# Editing a Minibinder Against an Alkylmercury Lyase Family Protein

The target was an alkylmercury lyase family protein from Actinomycetota, possibly a single domain of it.

Target sequence: MDEHDLQLRRALLEAFAAGAPLPEADYRSLAAQHVVALDDDGRVLMAHPFANHTAGARVDCGGRTWWGNCAWDAFGIVAALGLQDATITAQGVTLPRDGDAVFGVLVPASHWWDDIAFT

Starting binder sequence: RRFDAIPTVIRLGRLRPEPGESETVTVRVDPNIEITVTVFRDPDDGEIYVFKRFRIFRPEAGYFPEAYYTDDGDLEITVFR

The two are predicted to dock like this:
Amino acid sequence: MDEHDLQLRRALLEAFAAGAPLPEADYRSLAAQHVVALDDDGRVLMAHPFANHTAGARVDCGGRTWWGNCAWDAFGIVAALGLQDATITAQGVTLPRDGDAVFGVLVPASHWWDDIAFT
Amino acid sequence: RRFDAIPTVIRLGRLRPEPGESETVTVRVDPNIEITVTVFRDPDDGEIYVFKRFRIFRPEAGYFPEAYYTDDGDLEITVFR
């Protein structure tokens, strides 16, 4: 990853972290390196651990909300931002936070076939 | 500062349990984060199920991992910062 890609990735992830508008840029190089997923229009759909959609898992901490593509990515958000006392909610599951967190994620292979290009 | 590191890839290879069996790999990606991946092969249809566990011992701004199968069928962990 060259210096331009490193700066763009950092700007993108800082925008997700702040809840700010995502930078207008060409993300194709980052997508080729599997650090960003793009939709059909070339817009950022995901930049691990964040998602630009609300269909996955949500992280709540300190009055702020972030979204990951799944519960695994939500734990990634907690780690990336060093969140204390975060709440992770995925359809039907809310996990305890006491300064340390343990989470098991079950992803059947048949389910993964639908997402093989990203997962 | 955060988000400034080049991603590191850890290749775990193909985990190929016999039908009805599982294989487990545990990786410590930093002092605060441990990942466990278990691969189970269903004895009835031969399908692969992947179970991931993410442990955070002490939350702080640091590394965050991702695990997925490659197009070649290898299991990889990518460690981001």

All structures here were computer models, and every binding outcome was predicted from them, not measured.

## The N-terminal loop and the binder's strands

The first mutant combined I6E and F80W. In a word, the prediction was better, and by far. Binder I6 had made no steady contact, whereas E6 lay against target M1 and hydrogen-bonded to its backbone. On strand 6, the larger W80 ring kept the packing on target V35 and H48 and also reached R9. Either gain could have helped. This mutant became the template, the design on which further edits were made.

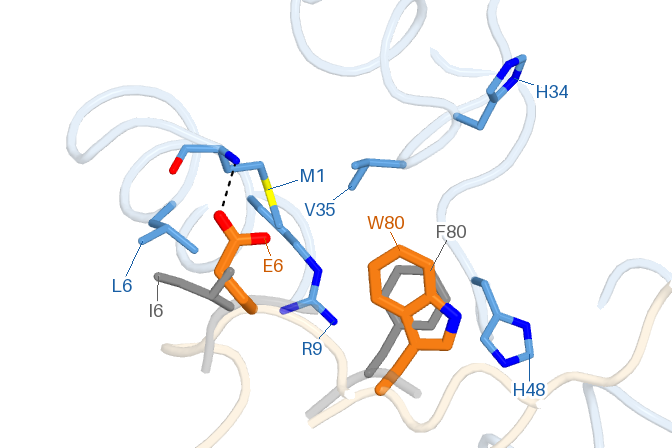
F80W and I6E near target M1, R9, V35 and H48, with old side chains in gray, new ones in orange and target residues in blue. Only one of the repeated predictions is pictured each time, with dashes for its possible hydrogen bonds; some don't hold up in repeat predictions, and the text doesn't count them.

Against the target, the R55Y and T70I mutant was predicted to perform worse than the template. On strand 4, binder Y55 still touched target G99 but lost arginine's hydrogen bond to that backbone and its salt bridge with target D100. Position 70 made no steady contact in either form, so the missing charge pair was the likelier cause.

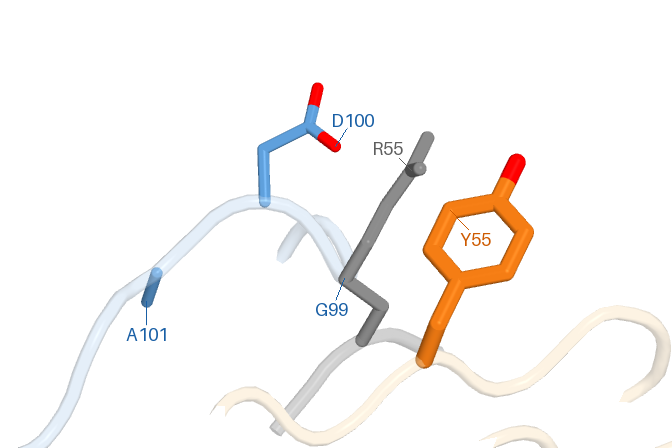
R55Y beside target G99, D100 and A101.

With F3L and E47G, the modeled interaction was severely undermined. Binder F3 had rested on target R10, L13 and E14, while binder E47 had touched target P108 and hydrogen-bonded to S110. The mutant could not be placed reliably on the target, so neither loss could be judged separately.

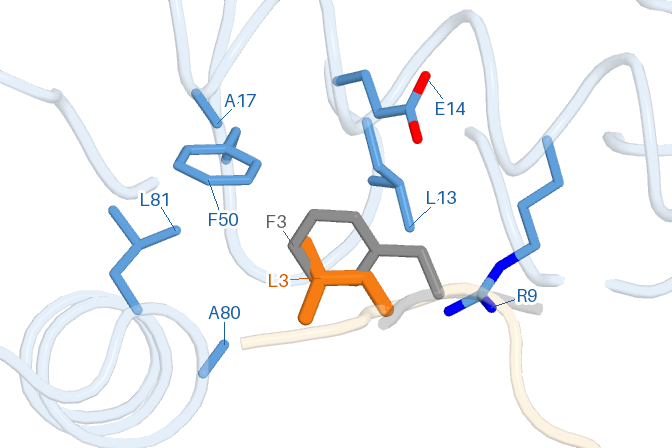
F3L near target R9, L13, E14 and A17.

## Strands 4 and 5

After A5D and K52L, the binder was expected to bind more loosely. Position 5 only grazed the target with either residue. Binder L52 still packed on target W72, but the backbone hydrogen bond from this position to target F103 disappeared, and binder I35 and F54 came away from W72. Leucine has the same backbone groups as lysine, so the lost bond suggested a shift in the strand.

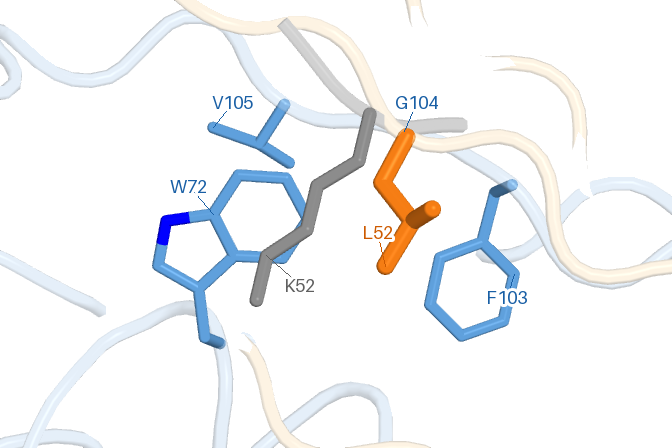
K52L beside target W72 and F103.

For A5Q with E47D, the one-word prediction was worse. Position 5 again stayed at the fringe. Binder D47 kept the charge of glutamate but, one carbon shorter, no longer held target P108 or S110. Neighboring binder I48 also lost its backbone bond to target A109. Reach appeared to matter here.

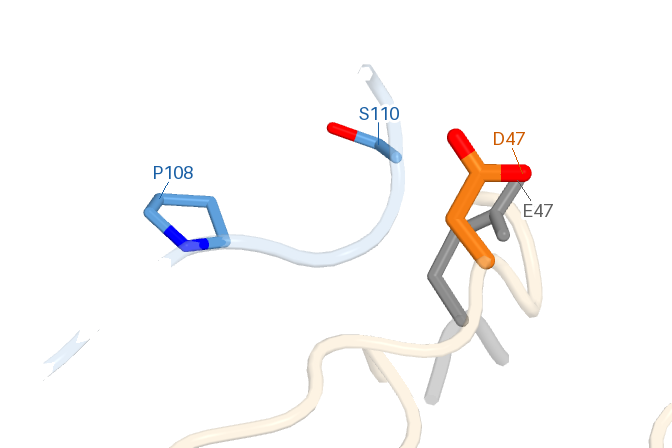
E47D beside target P108 and S110.

The F64M and Y68H mutant was predicted to fall far below the template. On strand 5, binder M64 touched the same target residues as phenylalanine had: H48, P49, G76 and A80. The smaller binder H68 kept target W112 but lost W113. A flexible methionine may have filled its site less well than a flat ring, although the contacts did not fully explain so large a drop.

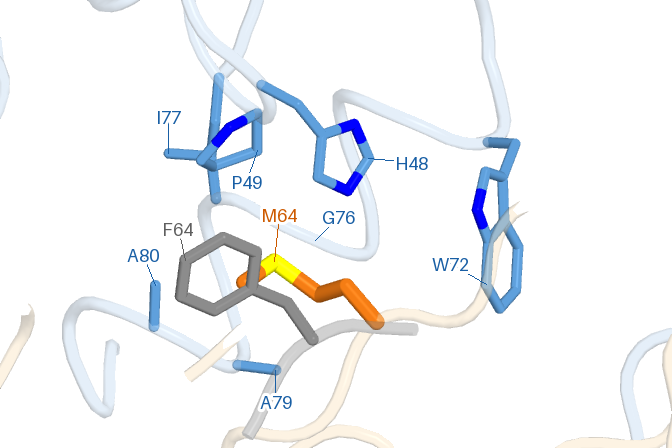
F64M among target H48, P49, G76 and A80.

The edits I48Y and F54L weakened the modeled interaction. Binder Y48 preserved the backbone bond to target A109 but no longer packed against it. Binder L54 stayed on target W72 and F75, gave up G76 and A79, and gained a backbone bond to A101. Nearby, binder P59 released target L83 and Q84. The cost could not be assigned to either edit.

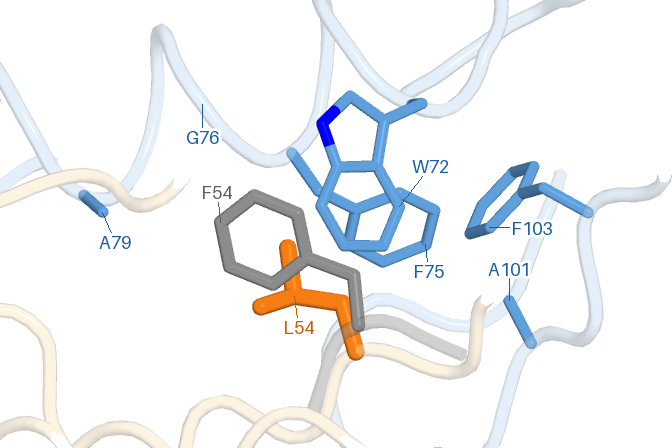
F54L among target W72, F75, G76 and A79.

## The binder's loops

With E6V and E60D in place, looser binding was expected. Binder V6 packed on target L6 but, lacking a polar group, could not keep glutamate's hydrogen bond to the M1 backbone. Position 60 merely went from a glancing contact to no steady one. A polar residue therefore seemed more useful at position 6 than valine or the original isoleucine.

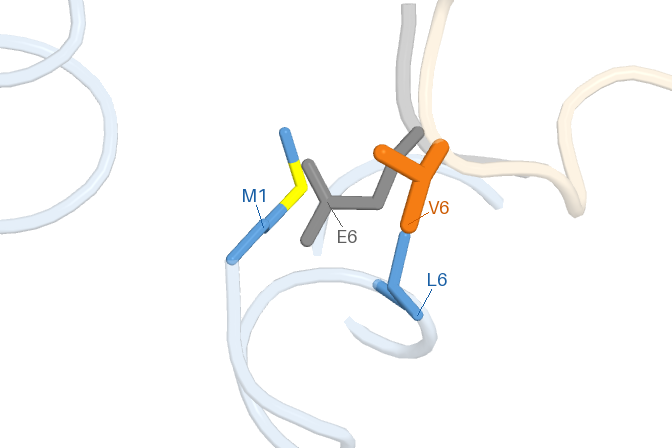
E6V near target M1 and L6.

The prediction for F3D with E60I was worse, by a wide margin, and no dependable bound arrangement emerged. Binder E60 had only brushed target A79 and G82, so suspicion fell on position 3. There, a small charged group replaced a ring that had lain against hydrophobic target L13 and close to acidic E14.

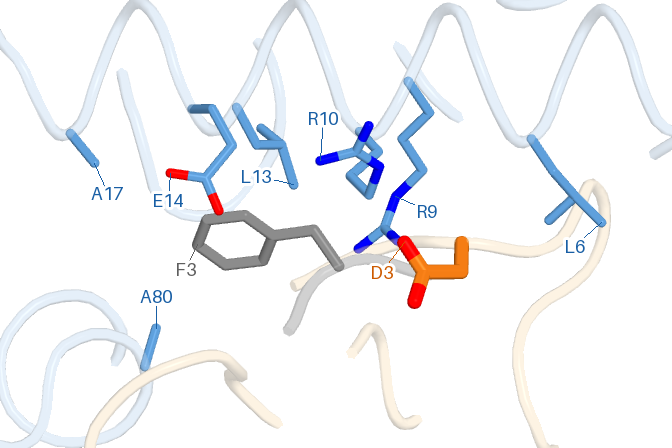
F3D, with the mutant laid onto the template's pose, near target R10, L13 and E14.

The E60T and D71R mutant was predicted to outperform the template. Binder T60 remained peripheral, but R71 packed on target W113, which aspartate had scarcely reached. Arginine's long chain and flat, positive tip suit a tryptophan ring, making this a plausible source of the gain. Binder I56 also picked up target A79. Both edits were carried into the new template.

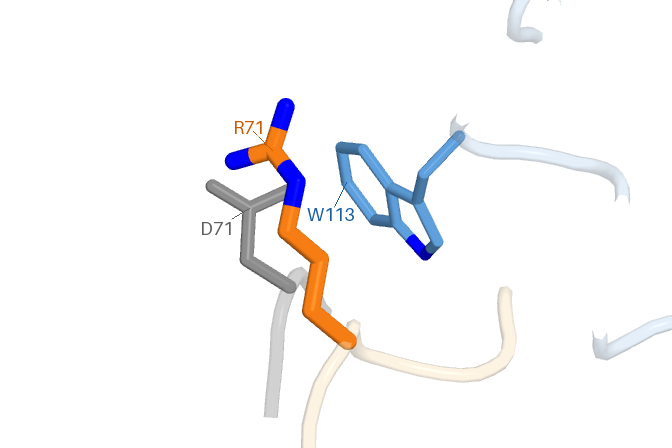
D71R beside target W113.

## The aromatic contacts

Together, F54M and W80Y reinforced the modeled interaction. Binder M54 held target W72 and F75 but not G76 or A79, much as leucine had, so that loss alone probably did not explain the earlier decline. Binder Y80 kept target V35 and H48 while releasing R9.

The gains came elsewhere on strand 4. Binder R53 packed on target D100, binder R55 on target D98, and binder I56 formed a backbone bond with target R97. An unbranched methionine may have let the strand settle closer to this target loop, though neither edit was tested alone. This mutant became the template.

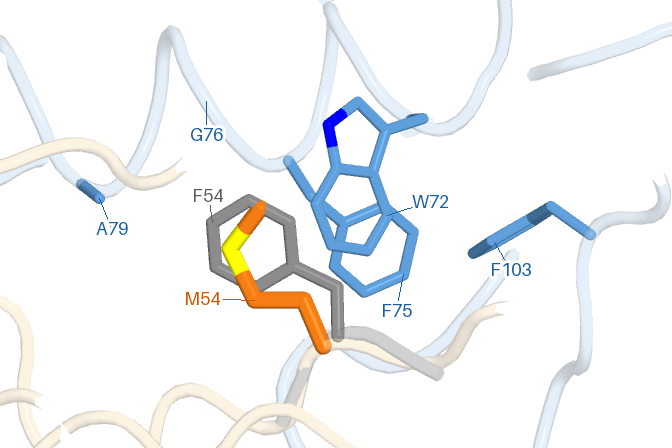
F54M among target W72, F75, G76 and A79.

After F51W and Y69Q, the binder was expected to hold less tightly. Binder W51 added target F103 to its contact with G104, and binder Q69 retained tyrosine's contacts with target A109, W112 and W113. These local contacts did not explain the decline. Farther along strand 4, however, binder R55 and I56 lost their newly gained contacts with target D98 and R97.

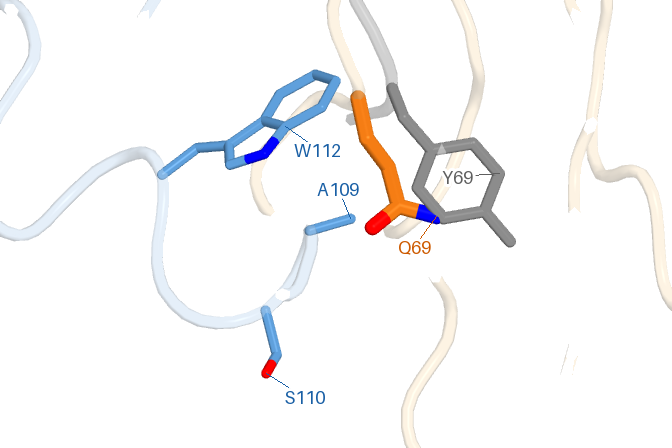
Y69Q near target A109, S110 and W112.

For F3W with Y68F, the computed verdict was worse. Binder W3 kept target R10, L13 and E14 and exchanged A80 for A17 and L81, while binder F68 stayed on target W113. Binder R2 lost its backbone bond to target R10. The bulkier ring may have displaced the N-terminal loop, although a role for the missing tyrosine hydroxyl could not be excluded.

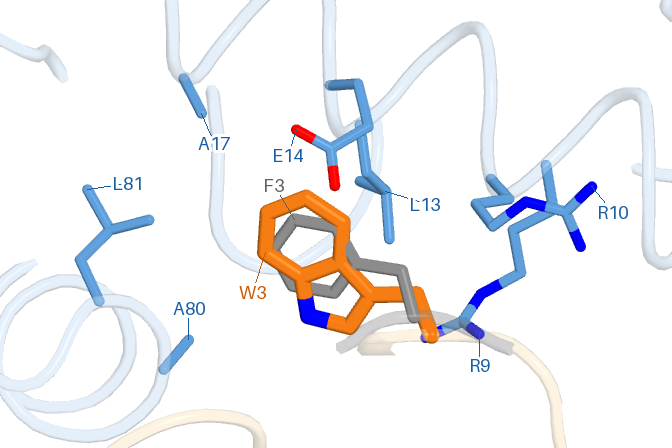
F3W near target R10, L13, E14, A17 and L81.

## The target's first helix and the ends of strand 4

The R2D and I56E mutant was predicted to perform far worse than the template. Reversing the charge at binder position 2 removed the salt bridge with target E14. Binder E56 formed a salt bridge with target R97, but lost isoleucine's packing on target F75, V78 and A79 and the backbone bonds to R97. A new charge pair was apparently poor compensation for leaving that hydrophobic patch.

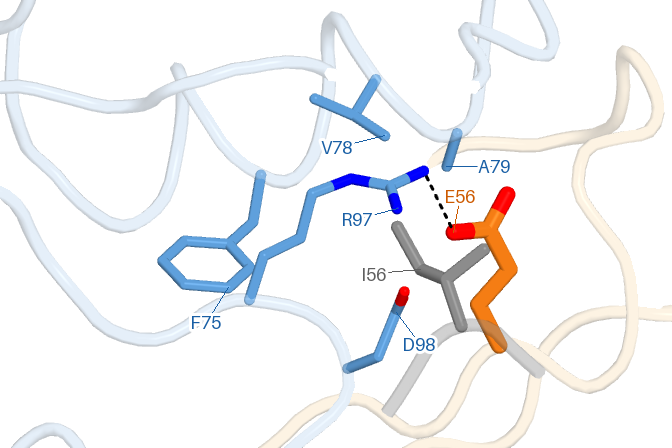
I56E near target F75, V78, A79 and R97.

R1E and E47M together undermined the predicted interaction. Binder E1 replaced a like-charge encounter with target R10 by a salt bridge, ordinarily a favorable exchange. Binder M47 still reached target P108 but lost the hydrogen bond to S110, and binder I48 detached from target A109. Taken with the aspartate mutant, this suggested that position 47 needed both length and a polar tip.

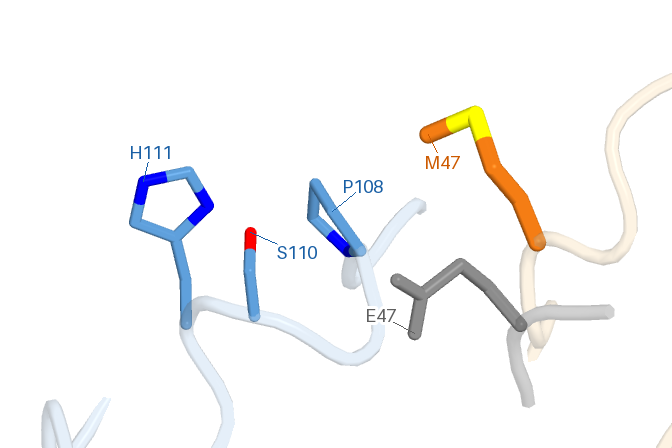
E47M beside target P108 and S110.

Following R2E and F51S, weaker binding was expected. Binder E2 carried the same charge as target E14, and the salt bridge was lost, as it had been with aspartate. The small binder S51 only skimmed target G104, where phenylalanine had packed, and binder I56 lost its backbone bonds to target R97. Either edit could have contributed.

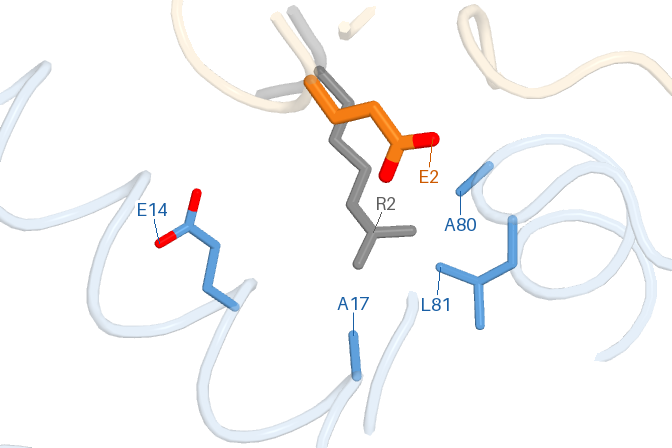
R2E near target E14, A17, A80 and L81.

## Strands 3 and 6 and the N-terminal loop

In brief, I35M with Y80D was predicted to be far worse. On strand 3, binder M35 preserved the contact with target W72. Binder D80 hydrogen-bonded to target H48 but no longer packed on it or on V35. Phenylalanine, tryptophan and tyrosine had all covered that pair, so the missing ring was the likelier cause.

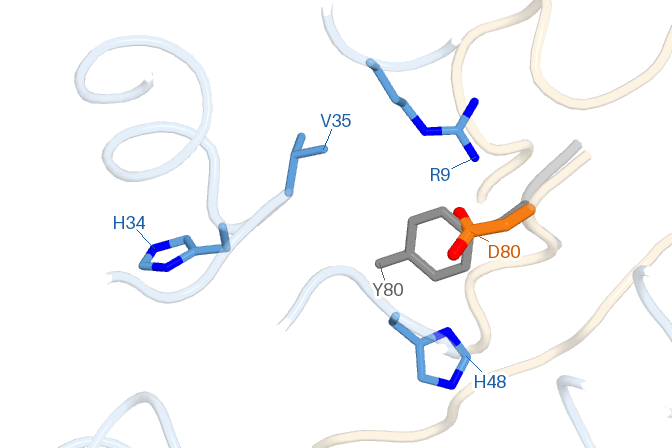
Y80D near target V35 and H48.

The F3M and I33Y mutant was predicted to perform far below the template. Binder Y33 gained packing on target A79, but binder M3 kept only target R10, losing L13, E14 and A80. Binder R1 and R2 also lost their packing and backbone bond, respectively, to target R10. The phenyl ring had probably been holding the whole N-terminal loop in position.

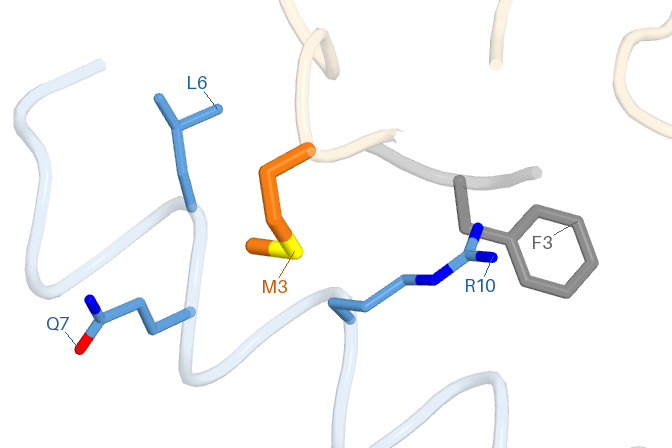
F3M, with the old binder laid onto the new pose, near target L6, Q7 and R10.

## What the target asks of a binder

The best design carried I6E, F54M, E60T, D71R and F80Y, the last reached by way of tryptophan. Its modeled interface was confident, and it was predicted to bind far better than the starting design.

Final binder sequence: RRFDAEPTVIRLGRLRPEPGESETVTVRVDPNIEITVTVFRDPDDGEIYVFKRMRIFRPTAGYFPEAYYTRDGDLEITVYR

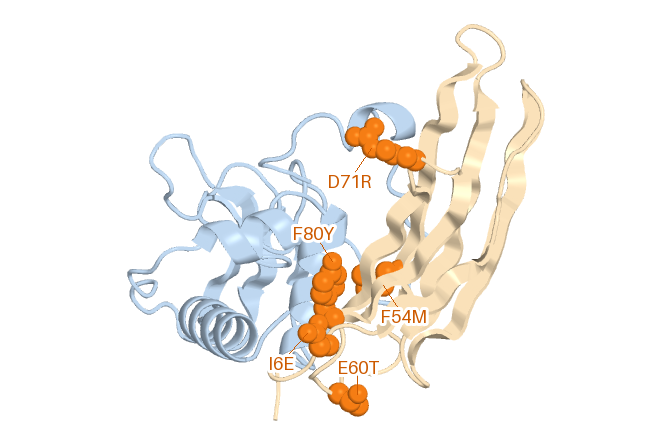
The final complex, with the target in pale blue, the binder in pale orange and side chains that differ from the start as orange spheres.

Because edits came in pairs, the preferences at single positions remained inferences. The predictions favored phenylalanine at binder position 3, against target R10, L13 and E14; every mutant that replaced it declined. They also favored rings at binder position 64, against target H48 and P49, and at position 80, over target V35 and H48. Binder M54 and I56 supplied hydrophobic cover for the target helix spanning W72 to A79, while backbone hydrogen bonds held strand 4 along the target from R97 to A109.

Around this core, the models favored binder arginines at position 2 for target E14, at 55 for target D100 and at 71 for target W113. Glutamate suited binder positions 6 and 47, where it reached the target's M1 backbone and S110.

The predictions argued against acidic residues at binder positions 2, 3, 56 and 80, against shortening E47 or removing its polar tip, and against trading established packing for a new salt bridge or hydrogen bond.